Interviewer: What surface does the binder cover? The target is a bacterial polyamine-transporting ATPase: MSDEPLIQLESLTKSFTTEAGIISAIKDVNLTINAGDYLSIAGPSGCGKSTLMSILGLLDTATSGQYLLNGHQVHDLDVYQRAEIRNKEIGFVFQAFNLIGDLTVLENVALPLSYRKMKKQERLEIAMHSLEKVHMADRAKFYPAQLSGGQQQRVAVARSLVVDPSILLADEPTGNLDSANGGAIMDLFDELNDEGRTICMVTHDARFAKRSRRVVELNDGVLR

The starting binder is a 91-residue minibinder: EFVIFGSIDENRIILDEPGFVFEYSEEAKKKLKELAKKAKELGYTEDDGFMGLAKILPDGTIKVDIELKDKDGNPAASFTIIIKEKPNPHQ

Predicted starting complex, target first:
């Protein structure tokens, strides 16, 4: 029935021009992500994972190749168009929690909705619902400094969900967490995928890569 | 270059972009207060957002150019603010 992927990368290349010549961080990458996929991108440090995630996240553009998101070409959009689609379609979880310290937990989670023409009360209600999904609703009025690292990452996950994105992109999401809290965050990702969320994760930790349904290897800019 | 989203929270401006947490000098805070005042004069509310175009400068600071528009969508005011990324304690 539907053979149309959520994400389709075709011959994607990212090169940087330096004084010493051209360096290709991503070389002829082909990748298909379907709705509901749970994918890990694995590889050694410096292999191009961050570059690929930045392009997937519409934080950067490829030098050449095609990127289709929901069947629409996004590889040639300008910076403003990318920002609008990024805000609507893509949820991010980073290794750094990136919470704003002088905003409450609730205000942090609501923030991605602030660009939209939406009443503040409605934004806070949606944000509270997202906090319930990560079991942090009882800490809604707390500030980030009052939270453990594991709790801060749960809040970051809630923030990533608040826009109801098409895909969740996670870049080393357990990298600043101890083993127990890392496992709990991965349990949360498993729950989100079981509910139908599409997840693409970068990790160098084989224990967490094995939780995904699909693992692809990136080595020296080449995806295998 | 990248886009930073901005919004009004009471009498202040919140700047936000995935992957960044910002620090503000006293000069930047003053300019952000001026921006908030001008935005309200132009009819922006807490329910309105805006975009800033950001560029990382050679010294590592971030230059943010913000254009406010009137009710007809025409350019009405512009601001340039220098901010920086807050250091990540988990290097």

Designer: It covers a stretch of helices and loops that mixes hydrophobic side chains, such as the target's V79, L111 and Y115, with charged ones, such as R86, K119 and R123. Every structure and binding outcome here comes from computation, with nothing measured.

Interviewer: Each round mutates the working design, the best binder so far. What does D47I do?

Designer: The binder's loop residue D47 forms salt bridges with the target's K119 and R123 and a hydrogen bond to K120's backbone. The mutation brings a predicted loss. Isoleucine rests against K117, M118 and K119 without those bonds, so this basic loop probably prefers a polar partner.

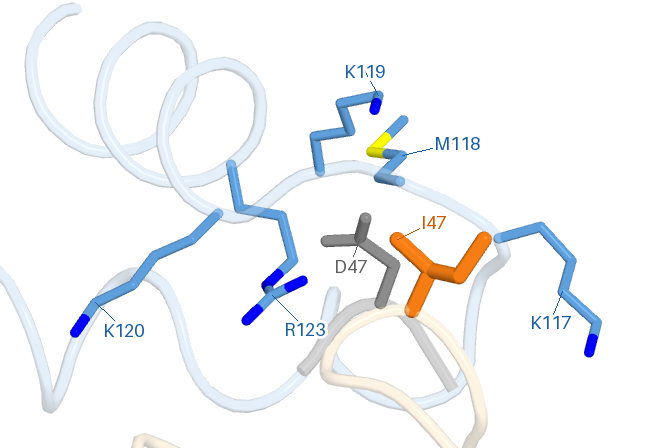
D47I beside the target's K117 to K120 and R123, with the old side chain gray, the new orange and target residues blue. These views use one predicted model apiece and draw its polar contacts as dashes; a bond that most other predictions lack is treated as absent in the text.

Interviewer: What about V3I, D9P and E46Y together?

Designer: V3 lies against the target's V79, Y80 and A83, D9 pairs with K120, and E46's backbone bonds to R123. The predicted loss is large. I3 keeps its neighbors and Y46 reaches K120, but P9 loses contact. Proline may distort the first strand, though no mutation is isolated.

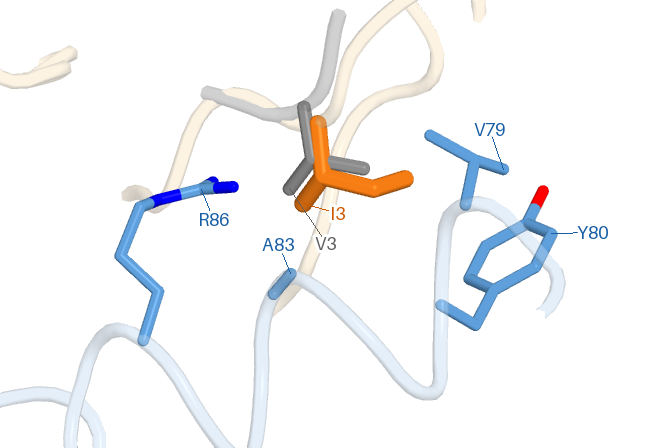
V3I with the target's V79, Y80, A83 and R86.

Interviewer: And E1M, R12M and G49I?

Designer: E1 grazes the target's V79, R12 pairs with D102, and loop residue G49 skims S114 and Y115. A large loss is predicted, with no reliable placement of the binder. Isoleucine might crowd the glycine's site, but that is conjecture.

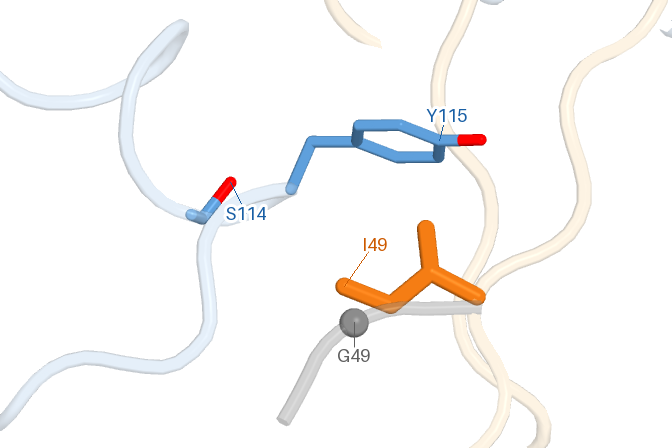
G49I near the target's S114 and Y115.

Interviewer: How does V21Y fare?

Designer: V21, in a loop, sits against the target's N98. This is a predicted loss. Tyrosine only brushes N98 and L99, suggesting the ring fits less well than compact valine.

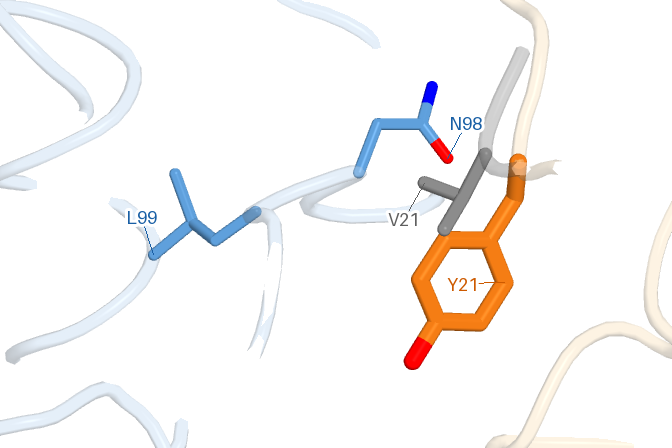
V21Y beside the target's N98 and L99.

Interviewer: What happens with D16F?

Designer: D16, on the second strand, lies against the target's L111. The mutation gives a predicted gain and enters the working design. Phenylalanine contacts L111, P112 and R159, probably covering a hydrophobic patch that suits a ring better than a charge.

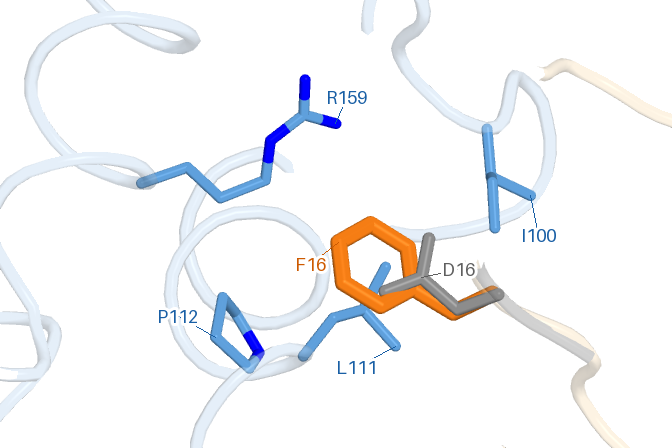
D16F among the target's I100, L111, P112 and R159.

Interviewer: And I14M, on the same strand?

Designer: I14 touches the target's L103. The swap comes out as a predicted loss. Methionine still touches L103, so contacts don't explain it; branched isoleucine may support the strand better.

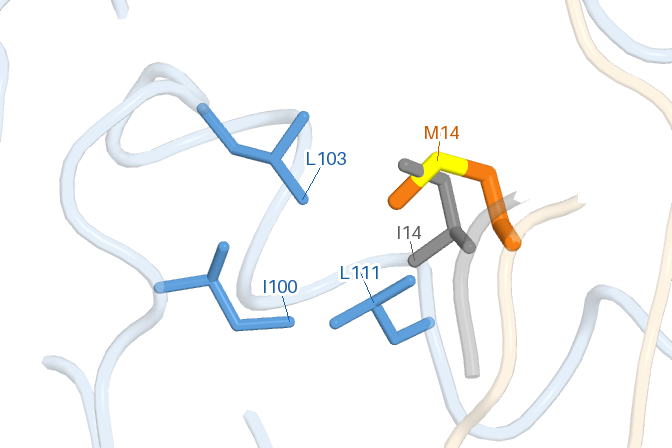
I14M with the target's I100, L103 and L111.

Interviewer: What does D47Q do?

Designer: D47 now lies along the target's M118 and K119, hydrogen bonding to the backbones of M118 and K120. Predicted binding is about unchanged. Glutamine keeps the packing without those bonds, so polarity may matter more than charge. D47 stays.

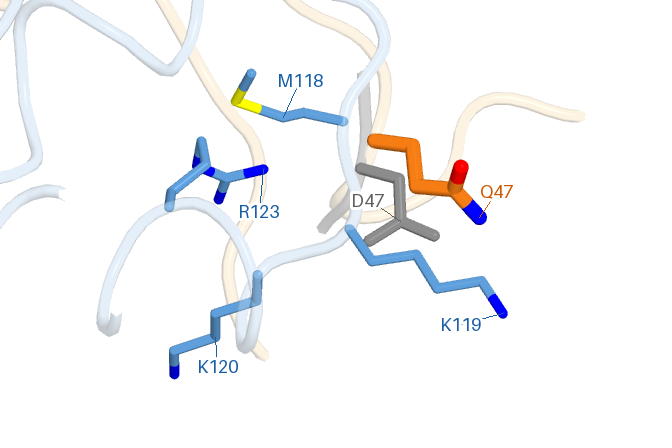
D47Q beside the target's M118, K119, K120 and R123.

Interviewer: And S7A?

Designer: S7, on the first strand, just reaches the target's S114. There is no clear predicted change, and serine remains. Alanine makes similarly faint contact, so the hydroxyl seems to add little.

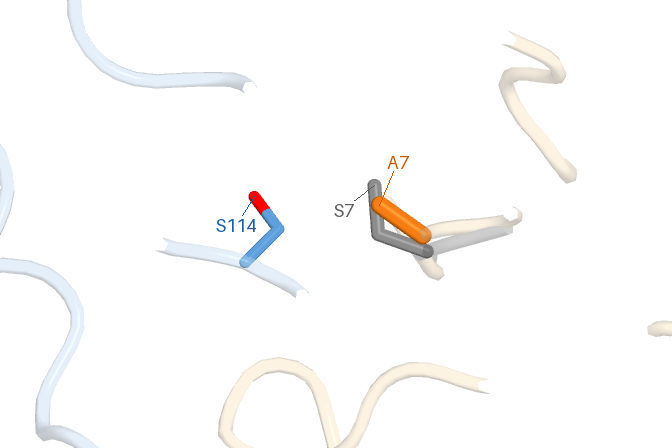
S7A near the target's S114.

Interviewer: How about P18R, D47N and M51L?

Designer: P18's backbone bonds to the target's N98, D47 holds the basic loop, and M51, on the third strand, spans Y80, E84 and Y115. Together they yield a predicted loss. N47 keeps most contacts, but R18 gives up N98 and approaches the like-charged R86, while L51 retains only Y80. Either could contribute.

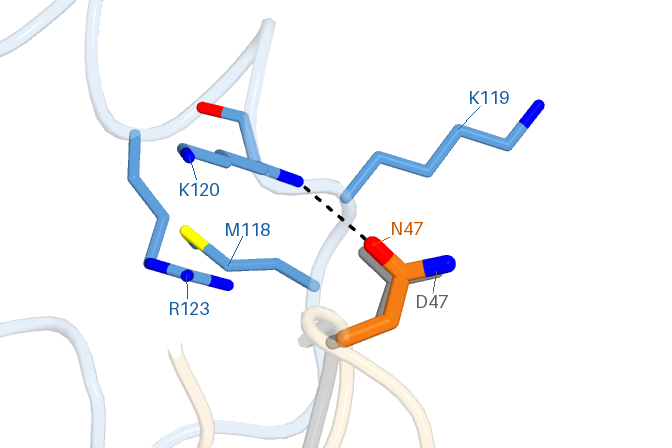
D47N with the target's M118, K119, K120 and R123.

Interviewer: What follows from F5I, F16L and P18F?

Designer: F5 rests against the target's A83, N87 and Y115, F16 covers the L111 patch, and P18 bonds to N98. The prediction is a large loss. I5 drops A83, L16 keeps only L111, and F18 trades N98 for R86 and F92. Smaller side chains at 5 and 16 may underfill the interface, though the effects are inseparable.

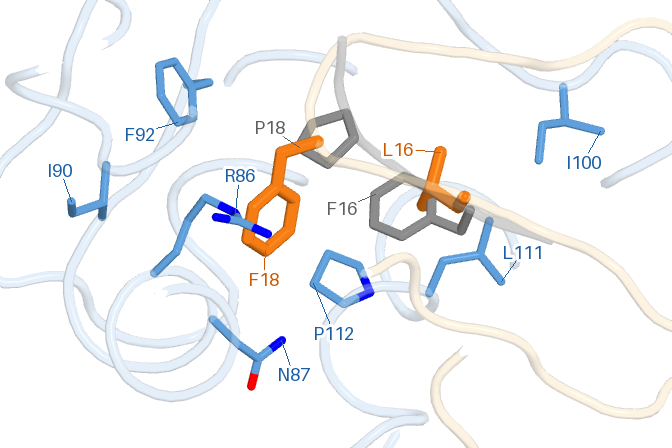
P18F and F16L with target residues including R86, F92, L111 and P112.

Interviewer: And R12Y, E17R and M51Y?

Designer: R12 and E17 form salt bridges with the target's D102 and R86 respectively, and M51 spans Y80, E84 and Y115. A predicted loss follows. Y12 loses contact, Y51 drops E84, and R17 bonds to L59's backbone but sits near R86. Repulsion there is one possible cause.

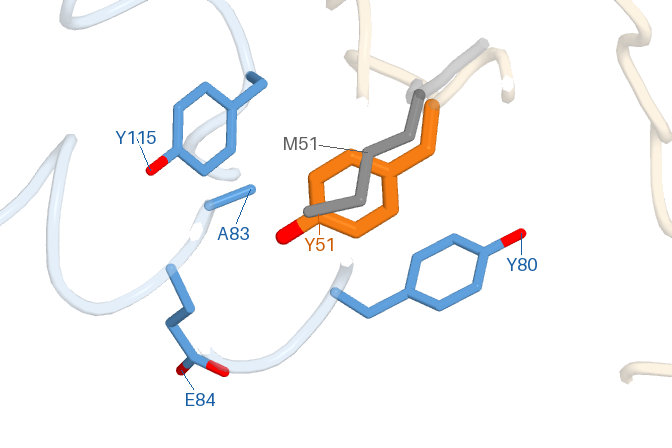
M51Y beside the target's Y80, A83, E84 and Y115.

Interviewer: What of F2A, F5K and R12M?

Designer: F2 grazes the target's V79, F5 lies among A83, N87 and Y115, and R12 pairs with D102. This is a large predicted loss, leaving the binder's position uncertain. Burying lysine in the ring's place could be costly, but the other mutations may share responsibility.

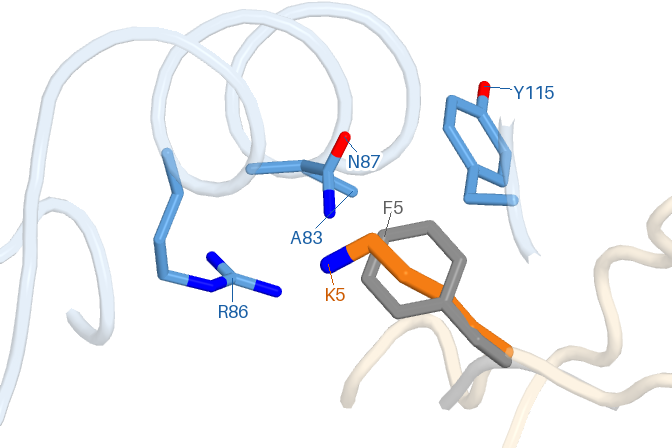
F5K with the target's A83, R86, N87 and Y115.

Interviewer: Then L15N, F16L and E46A?

Designer: L15 brushes the target's I100, F16 covers L111, P112 and R159, and E46 engages K120 and R123. The set produces a large predicted loss. N15 loses contact, L16 again keeps only L111, and A46 gives up the K120 salt bridge. Lost packing and charge pairing plausibly add up.

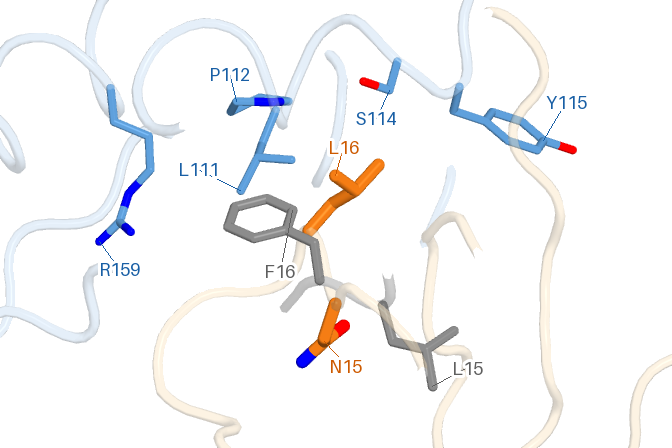
F16L and L15N near the target's L111, P112, S114, Y115 and R159.

Interviewer: What do G6I, D9N and F20M do?

Designer: G6 has no lasting target contact, D9 pairs with K120 but sits near the acidic E107, and F20 skims N98. The result is a predicted gain, and all three join the working design. I6 stays off the target, M20 still skims N98, and N9 lightly touches L103, E107 and K120. Asparagine may ease repulsion, although the binder's E10 now approaches E107, and isoleucine may steady the first strand. None earns individual credit.

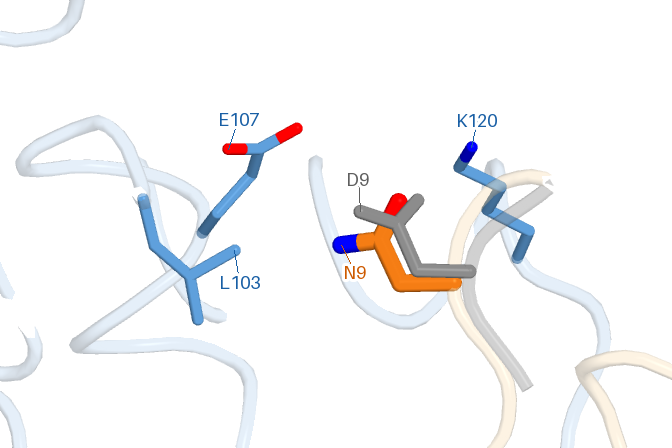
D9N beside the target's L103, E107 and K120.

Interviewer: How does S7A behave in this background?

Designer: S7 now grazes the target's L111 and S114. Predicted binding again holds level, so serine stays. Alanine grazes the same residues, suggesting either small side chain serves.

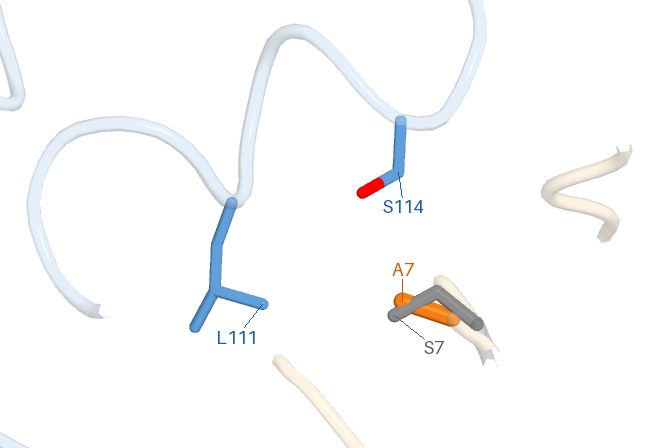
S7A near the target's L111 and S114.

Interviewer: And R12E alone?

Designer: R12, on the second strand, still pairs with the target's D102. Reversing the charge makes little predicted difference, and arginine is kept. E12 loses contact, while the binder's N9 gains a hydrogen bond to K120. The salt bridge looks dispensable, so its removal is a weak explanation for earlier losses.

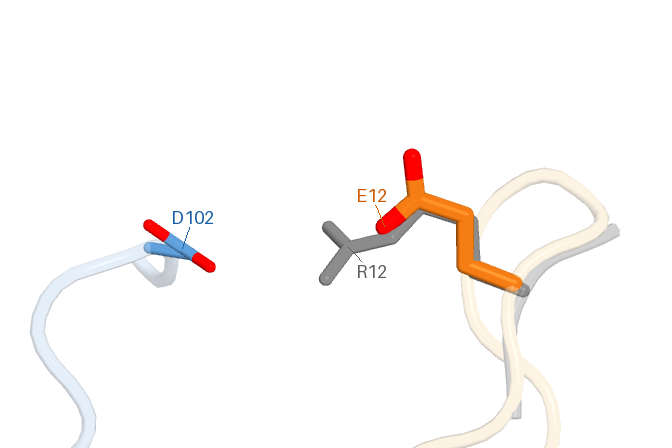
R12E with the target's D102.

Interviewer: What about S25D?

Designer: S25 sits in a loop with no persistent target contact. The prediction is essentially unchanged, so serine remains. Aspartate also stays clear of the target, which is probably why.

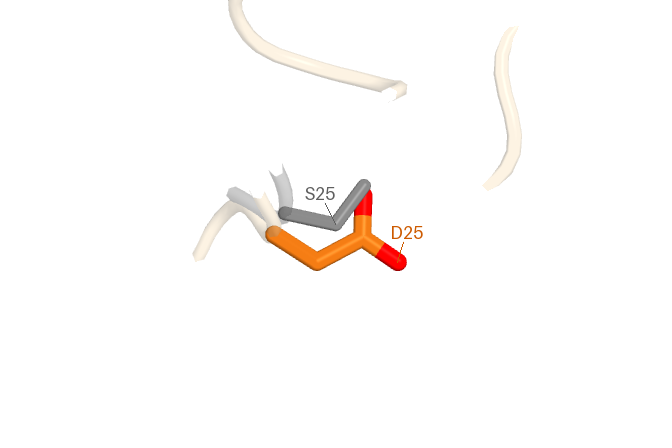
S25D, with no target residue close enough to draw.

Interviewer: And P18R by itself?

Designer: P18's backbone bonds to the target's N98. Replacing it causes a large predicted loss. Arginine merely brushes L59, and the binder's F5, I14 and V21 lose their contacts with N87, L103 and N98 respectively. Proline probably shapes this loop in a way that supports the wider interface.

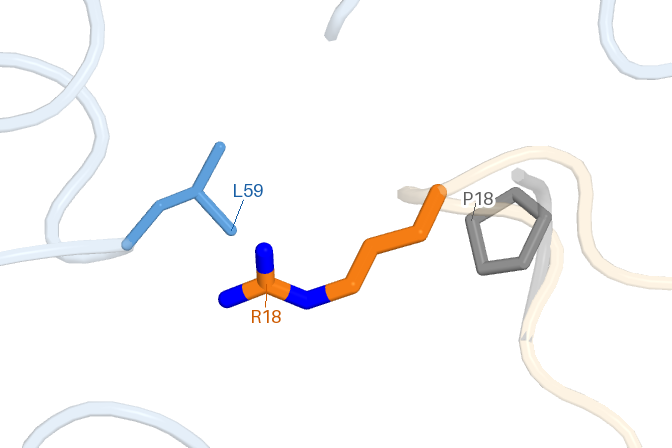
P18R near the target's L59, with the old binder laid onto the new pose.

Interviewer: Which design comes out best?

Designer: The one carrying G6I, D9N, D16F and F20M, a predicted gain over the start with a confidently modelled interface: EFVIFISINENRIILFEPGMVFEYSEEAKKKLKELAKKAKELGYTEDDGFMGLAKILPDGTIKVDIELKDKDGNPAASFTIIIKEKPNPHQ

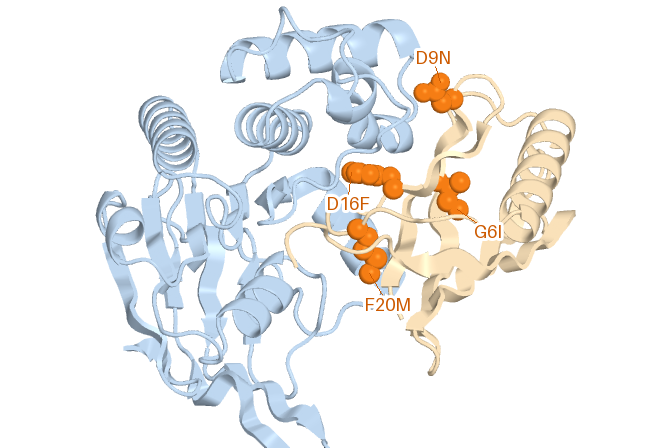
The final complex, with the target pale blue, the binder pale orange and side chains that differ from the start as orange spheres.

Interviewer: So what does this target want from a binder?

Designer: The predictions favor hydrophobic strands flanked by well-shaped loops. The clearest preferences are phenylalanine at binder position 16, over the target's L111, P112 and R159, and proline at 18, beside N98. Branched I14 and V21 outperform the replacements tried, and 47 favors a polar side chain against the basic loop.

The binder's V3, F5 and M51 cover the helical face around Y80, A83 and Y115, while E46 pairs with K120 and G49 bonds to S114. These look worth keeping, though they change only in groups; I6, N9 and M20 likewise are supported only as a set. Positions 7, 12 and 25 tolerate the single swaps tried. The predictions argue for avoiding aspartate at 16, methionine at 14, tyrosine at 21, isoleucine at 47 and especially arginine at 18.